An arginine with two more close beside it marks one end of the site studied here, a helical surface of a HEPN domain-containing protein from Streptomyces. The binder is a 72-residue minibinder. All structures and effects on binding are computed, and they may be mistaken.

Target sequence: MRETSRPSNVALGHITLGGSLYEDPQTPQDWEDVALERRSDAVELRRAERHVACLYYLGFTAECFAKALCVARGRTVPRGRDGHNVLVILEQAGFSPQVLPQEVRSFLADRDVALRYQPVLPEDVKIEDEIRAANRFVSWCTTQLRRRSRTHSTGARRRNAP

Starting binder: SLRAEAKAIFRRVVSLPPADLESLRRPADDLQDRLADDDDPDLEEARVRVFYALMIIRFGGGEVDIYRDQWQ

That arginine is the target's Arg146, and its neighbours are Arg147 and Arg150. The binder's second helix lies against them, while its third and fourth reach the stretch around target Leu36, Arg39 and Val43. Every swap below is in the binder, and each design is made from and compared with the best so far, called the parent.

## Design 1

What does D29S+Y52D do to the starting binder?

Result: It is predicted to bind better. Binder Ser29 replaces a salt bridge to target Arg146 with a hydrogen bond. Binder Asp52 hydrogen-bonds to target Asn135, where tyrosine only rested against it, and binder Phe51 gains contact with target Leu36 and Thr142. A small polar group may suit the asparagine, though either swap could be responsible. Both carry forward.

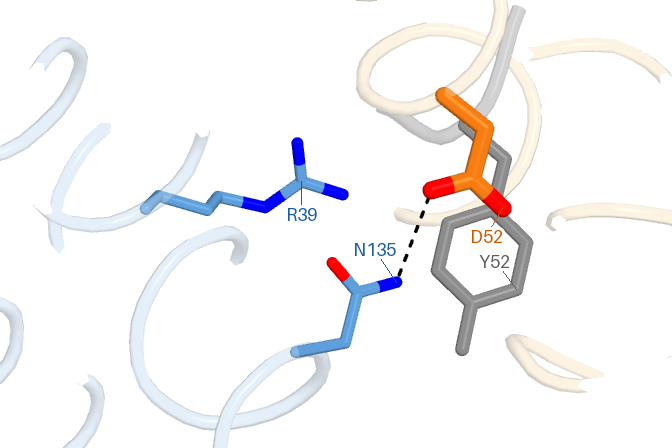
Y52D beside target Arg39 and Asn135, with the old side chain gray, the new one orange and target residues blue. Here and below, any dashes link polar atoms that lie close in one sampled model; the description keeps to bonds found in a majority of the models.

## Design 2

How does D38S+E44D compare with the new parent?

Result: Predicted affinity is lower. Binder Ser38, in a loop, makes a backbone hydrogen bond with target Arg147, and Asp44 turns a glancing contact with target Arg136 into a salt bridge. However, binder Val48 and Phe51 leave target Ser139, and the bond to target Asn135 disappears. These losses may outweigh the gains.

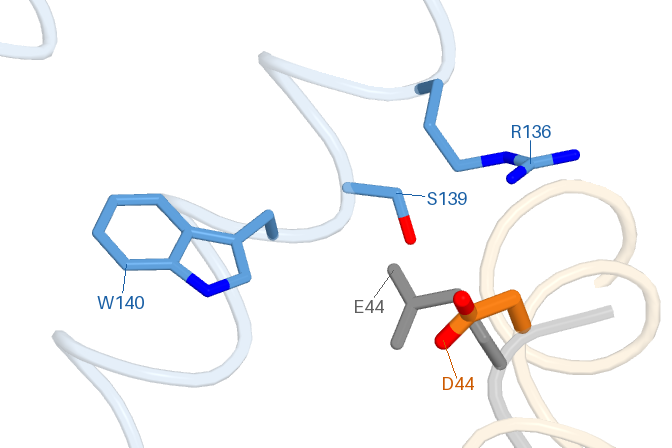
E44D with target Arg136, Ser139 and Trp140.

## Design 3

What happens with E44D+R49I+Q70A?

Result: This is expected to be a weaker binder. Here binder Asp44 only grazes target Arg136, position 49 has no lasting contact before or after, and Ala70 gives up glutamine's faint touch on target Arg46 and Arg47. Binder Phe51 again leaves target Ser139 and Asp52 loses target Asn135, with nothing gained in exchange.

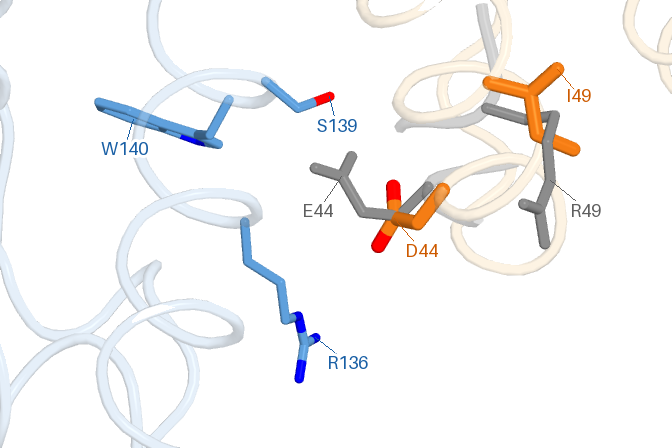
E44D and R49I, with target Arg136, Ser139 and Trp140.

## Design 4

How does E44D+E63L fare?

Result: The pair is predicted to bind better. Binder Glu63 sat close to the like-charged target Glu44, whereas leucine nestles against both that residue and target Val43. Binder Asp44 forms a salt bridge with target Arg136, and Phe51 reaches target Phe65. Since E44D also appeared in both preceding designs, relief of repulsion at position 63 is the likelier cause. Both swaps join the parent.

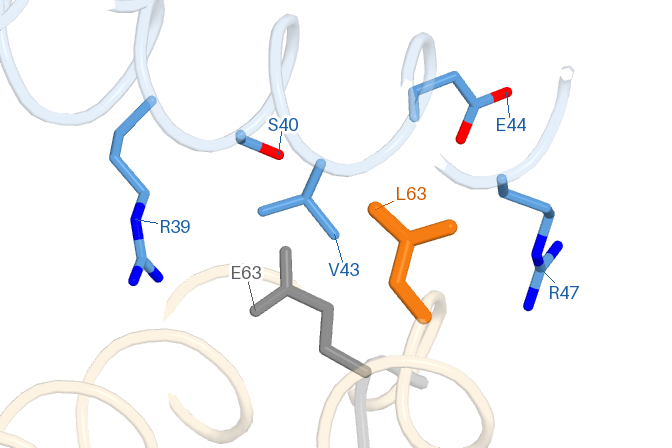
E63L among target Arg39, Ser40, Val43, Glu44 and Arg47.

## Design 5

What follows from F51Y+R58P, both in the third helix?

Result: Predicted affinity is far lower, and the binder cannot be placed reliably. In the parent, Phe51 lies among target Leu36, Arg39, Phe65 and Val138, while Arg58 pairs with target Asp33 and touches Leu36. Tyrosine brings a hydroxyl to a largely nonpolar patch, and proline removes a charge and may distort the helix. Either could do the damage.

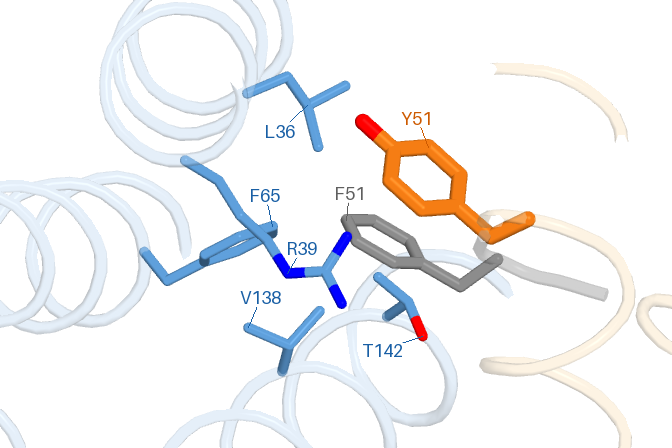
F51Y with target Leu36, Arg39, Phe65, Val138 and Thr142.

## Design 6

What is the effect of A36T+R47P?

Result: The design is predicted to bind much worse, with no dependable docked position. Binder Ala36 fitted against target Thr143 and made a backbone hydrogen bond with Arg147; binder Arg47 only brushed target Ser139 and Thr143. Branched threonine may crowd the first spot, or proline may disrupt the third helix.

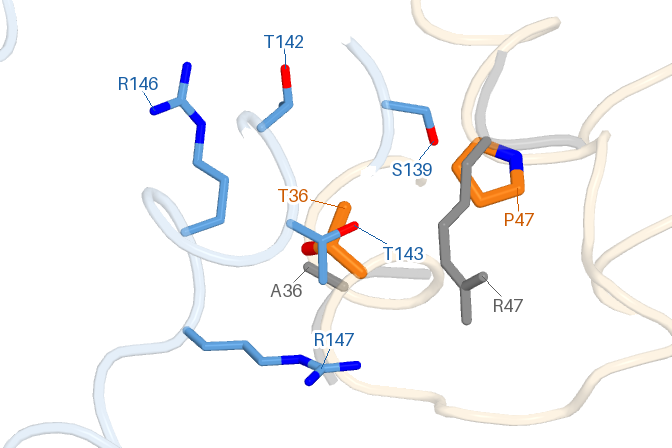
A36T and R47P laid onto the parent's pose, near target Ser139, Thr142, Thr143, Arg146 and Arg147.

## Design 7

Does L54S alone change anything?

Result: It is expected to be a stronger binder. Neither leucine nor serine keeps up any contact with the target, and the only gain is binder Gln32 settling against target Arg146. The contacts offer little explanation, so the effect may be indirect. Ser54 carries forward.

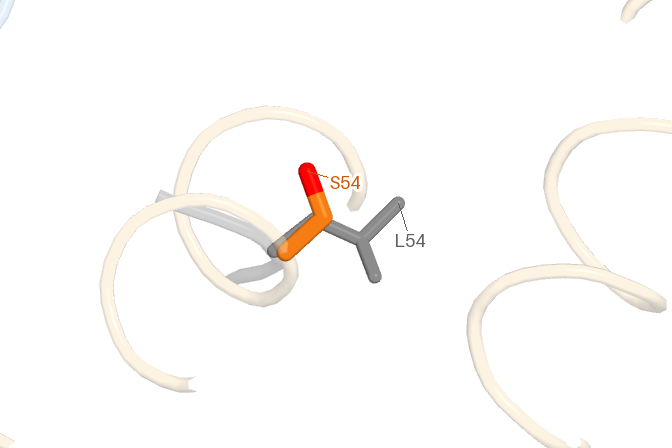
L54S, with no target residue near enough to draw.

## Design 8

What comes of M55A?

Result: Predicted affinity falls. Binder Met55 spanned target Leu36, Arg39 and Ser40, but alanine reaches only Leu36. Binder Phe51 also loses target Arg39 and Val138, and Arg58 loses target Leu36. In this background, new contacts from binder Ala36 to target Arg146 and binder Asp44 to target Ser139 apparently fail to compensate.

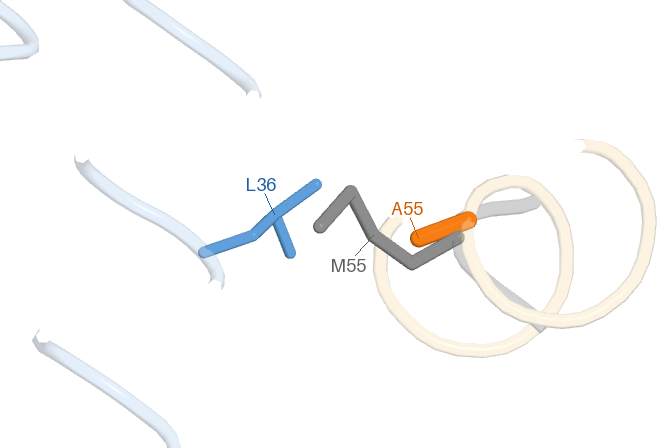
M55A beside target Leu36, with the old binder laid onto the new pose.

## Design 9

How does the parent respond to M55I+Y67D?

Result: A much weaker binder is expected. Binder Ile55 keeps only target Leu36, and Asp67 abandons the contact tyrosine made with target Val43. Binder Phe51 also slips off target Phe65. Aspartate is a poor partner for valine, but the damage cannot be divided between the swaps.

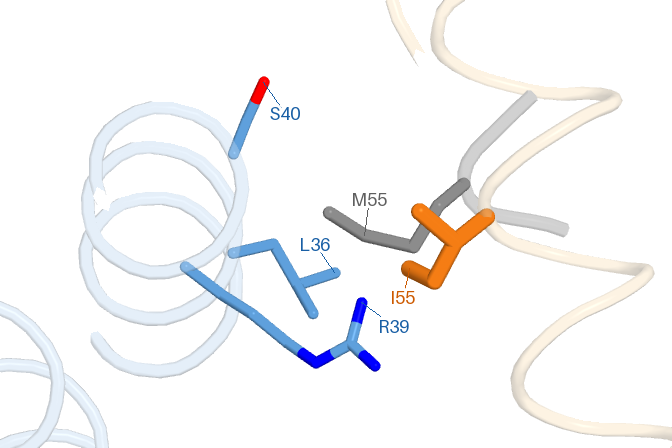
M55I with target Leu36, Arg39 and Ser40.

## Design 10

What does F59N do?

Result: It is predicted to bind far worse. Binder Phe59 covered target Glu37 and Ser40, whereas asparagine offers a hydrogen bond to Ser40. Binder Met55 loses target Arg39 and Ser40, and Phe51 loses target Phe65. The ring's broad surface seems more valuable than the new bond, even with a salt bridge added between binder Arg58 and target Glu37.

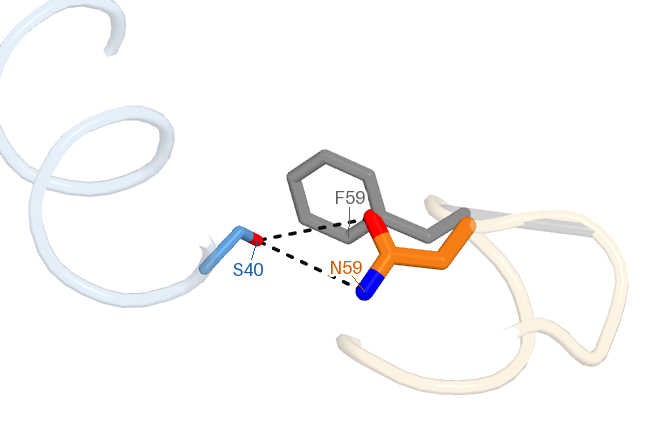
F59N beside target Ser40, with the old binder laid onto the new pose.

## Design 11

Where does D44N+M55S leave the binder?

Result: Predicted affinity drops sharply. Neutral Asn44 gives up the salt bridge to target Arg136 and hydrogen-bonds to target Ser139 instead. Binder Ser55 touches only target Leu36, and Leu63 loses target Val43 and Glu44. The lost charge and the hydroxyl beside a leucine may both contribute.

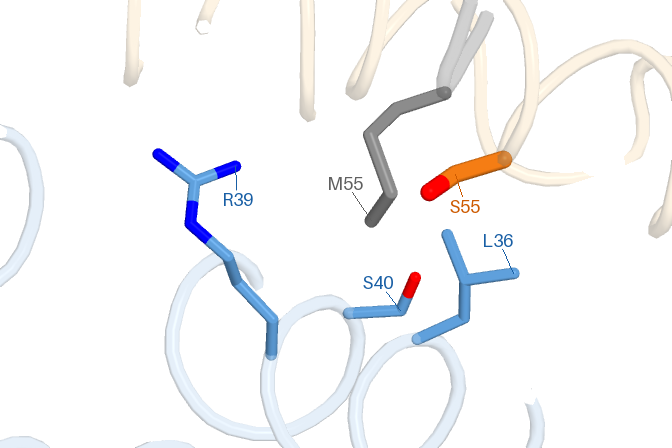
M55S with target Leu36, Arg39 and Ser40.

## Design 12

What is the outcome of R58N?

Result: The binder is expected to be far weaker, and no trustworthy complex emerges. Binder Arg58 formed a salt bridge with target Asp33 and lay along target Leu36. Asparagine has neither the charge nor the reach, which suggests that this position needs one or both.

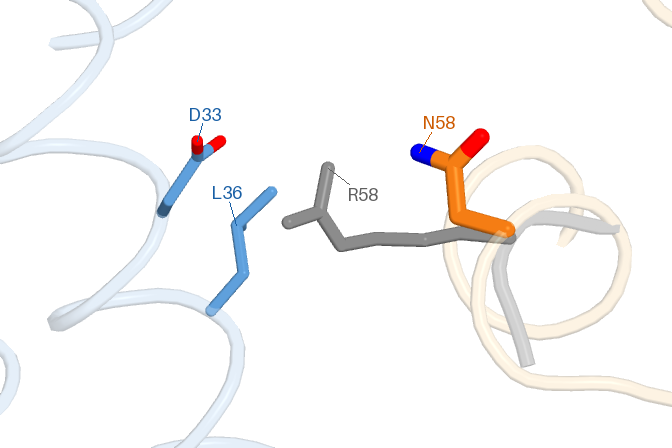
R58N laid onto the parent's pose, with target Asp33 and Leu36.

## Design 13

How does the charge reversal R47E fare?

Result: It is predicted to bind much worse, and its placement is uncertain. Binder Arg47 made only light contact with target Ser139 and Thr143, so the contacts do not explain the size of the drop. An acid might look attractive on this arginine-rich target, but the original side chain may help organise the binder itself.

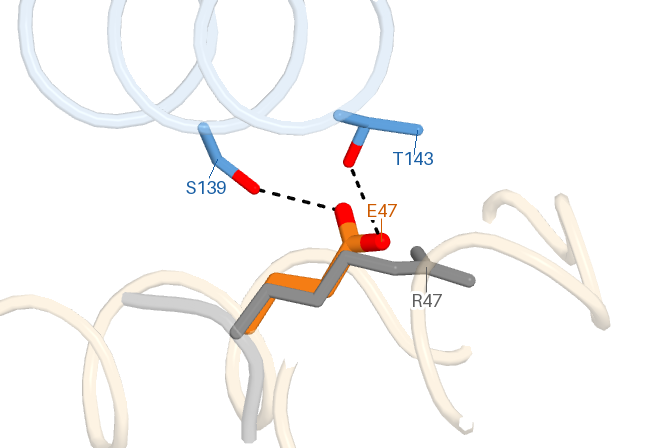
R47E with target Ser139 and Thr143.

## Design 14

What does D38S+M55A+Q70A produce?

Result: A weaker binder is predicted. Binder Ser38 just skims target Arg147, and Ala70 gains contact with target Val43. Binder Ala55 again reaches only target Leu36, and the surrounding gains and losses repeat those of M55A alone. The added swaps do not rescue it.

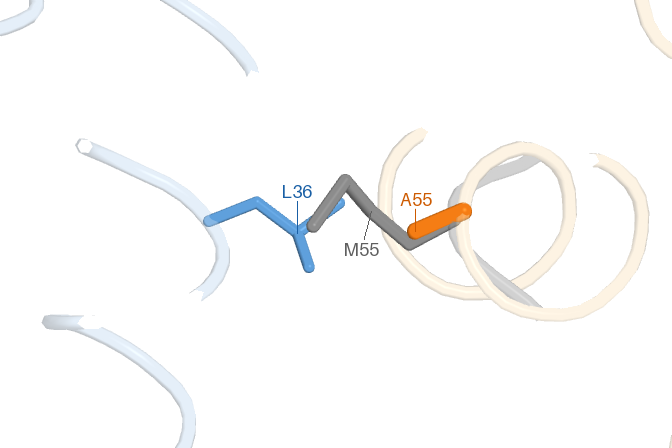
M55A beside target Leu36, with the old binder laid onto the new pose.

## Design 15

What happens with D37E+D65Y?

Result: Predicted affinity is much lower, with no reliable binding arrangement. Binder Asp37 lightly touched target Arg147, and binder Asp65 formed a salt bridge with target Arg47. Glutamate preserves its charge while tyrosine does not, making D65Y the more obvious suspect, although neither is tested alone.

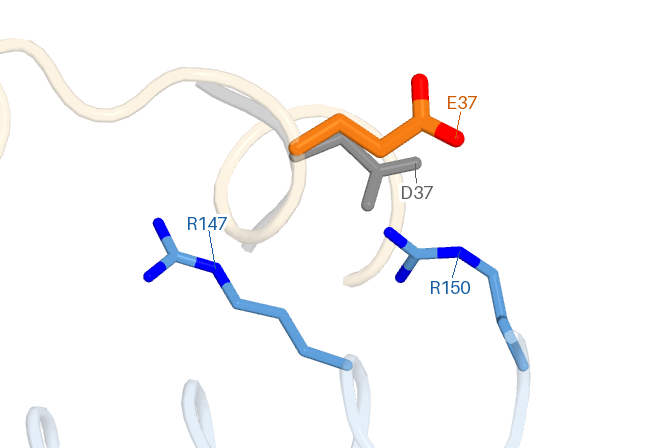
D37E near target Arg147 and Arg150.

## Design 16

What is the effect of F51S?

Result: The design is predicted to bind worse. The binder's ring contacted target Leu36, Arg39, Phe65 and Val138, while serine touches only Ser139. Binder Arg47 gains a backbone hydrogen bond with target Ser139 but also approaches the like-charged target Arg147. Leaving the nonpolar patch uncovered probably accounts for the loss.

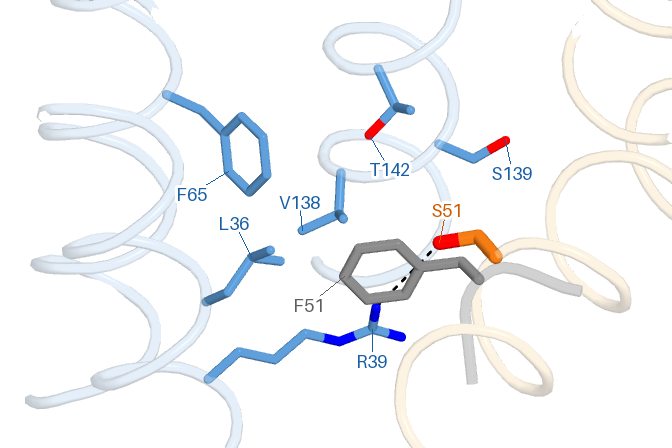
F51S with target Leu36, Arg39, Phe65, Val138, Ser139 and Thr142.

## Design 17

How does D38S+R49I+M55A compare with the parent?

Result: It is expected to be a stronger binder. Binder Ser38 makes a backbone hydrogen bond with target Arg147, Ile49 stays clear of the target, and Ala55 touches only target Leu36. The contacts gained with M55A alone return, and this time binder Phe51 keeps target Arg39. Each swap has appeared in a design predicted to be weaker, so the benefit seems to depend on the combination. All three carry forward.

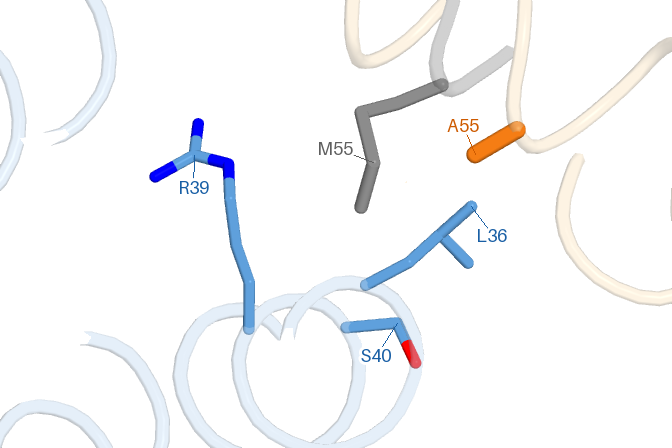
M55A with target Leu36, Arg39 and Ser40.

## Design 18

What follows from D39F+D52S?

Result: It is predicted to bind far worse and finds no convincing position on the target. In the parent, binder Asp39 pairs with target Arg147 and binder Asp52 with target Arg39. Neither replacement can form a salt bridge, which plausibly explains the drop without showing which acid matters more.

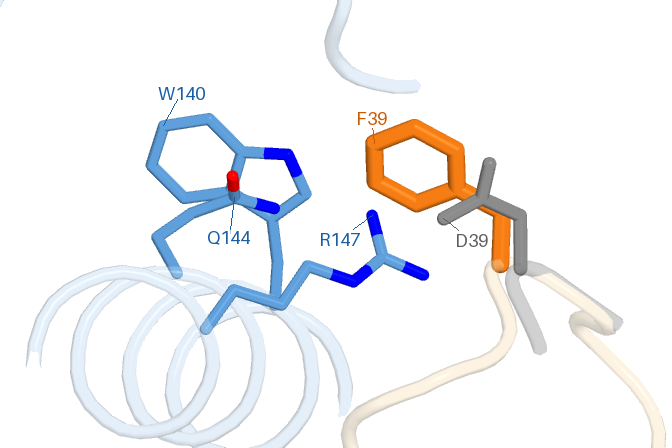
D39F laid onto the parent's pose, near target Trp140, Gln144 and Arg147.

## Design 19

What does R58Y do?

Result: Predicted affinity is far lower, and the docking is unreliable. Binder Arg58 held a salt bridge with target Asp33, which tyrosine cannot make despite its size. Together with the asparagine and proline variants, this points to a need for positive charge.

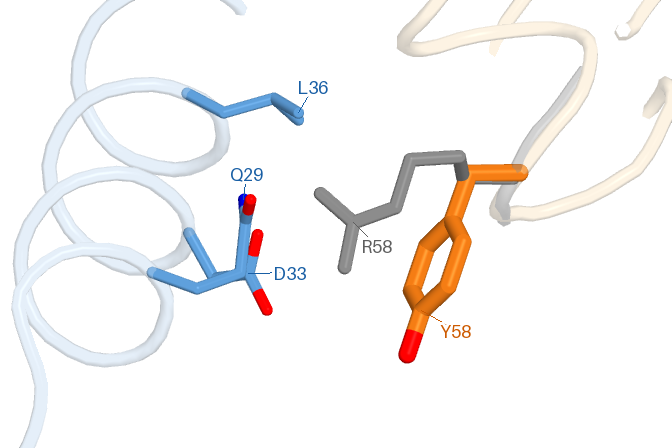
R58Y laid onto the parent's pose, with target Gln29, Asp33 and Leu36.

## What the target wants

The best overall is design 17, which carries D29S+D38S+E44D+R49I+Y52D+L54S+M55A+E63L. It is predicted to bind far better than the start, and its interface is modelled with confidence.

Final binder: SLRAEAKAIFRRVVSLPPADLESLRRPASDLQDRLADSDDPDLDEARVIVFDASAIIRFGGGLVDIYRDQWQ

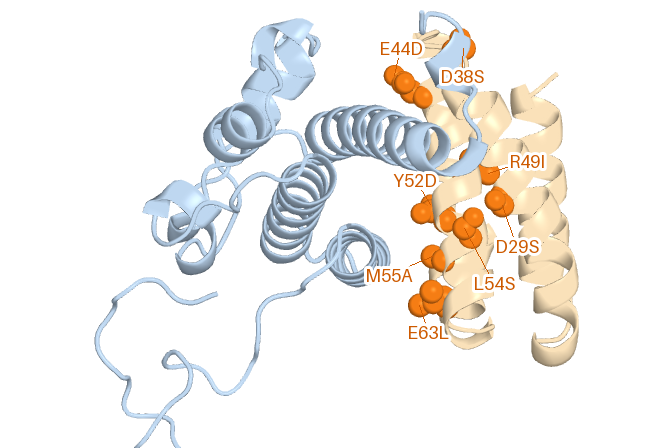
The final complex, with the target pale blue, the binder pale orange and side chains that differ from the start as orange spheres.

The predictions favor a nonpolar centre surrounded by matched charges. Binder Phe51 covers the patch around target Leu36, Arg39 and Phe65, with Phe59 alongside on target Asp33 and Leu36. Small polar replacements lower predicted affinity at both positions. Binder Ile66 and Tyr67 extend the cover to target Val43.

Around that centre, the favored design sets acids against the target's arginines: binder Asp33 against Arg146 and Arg150, Asp37 against Arg150, Asp39 against Arg147, Asp44 against Arg136 and Asp52 against Arg39. None of these pairs is tested in isolation. Single swaps give firmer support for keeping binder Arg58, opposite target Asp33, and binder Arg47, which finishes hydrogen-bonded to target Ser139 and Thr143.

The predictions also lean toward a small residue at binder position 36 and serine at 54, and they favor alanine at 55 only in the final combination. They argue against an acid beside target Glu44, prolines in the third helix, stripping charges from existing salt bridges, and trading broad aromatic contact for a hydrogen bond.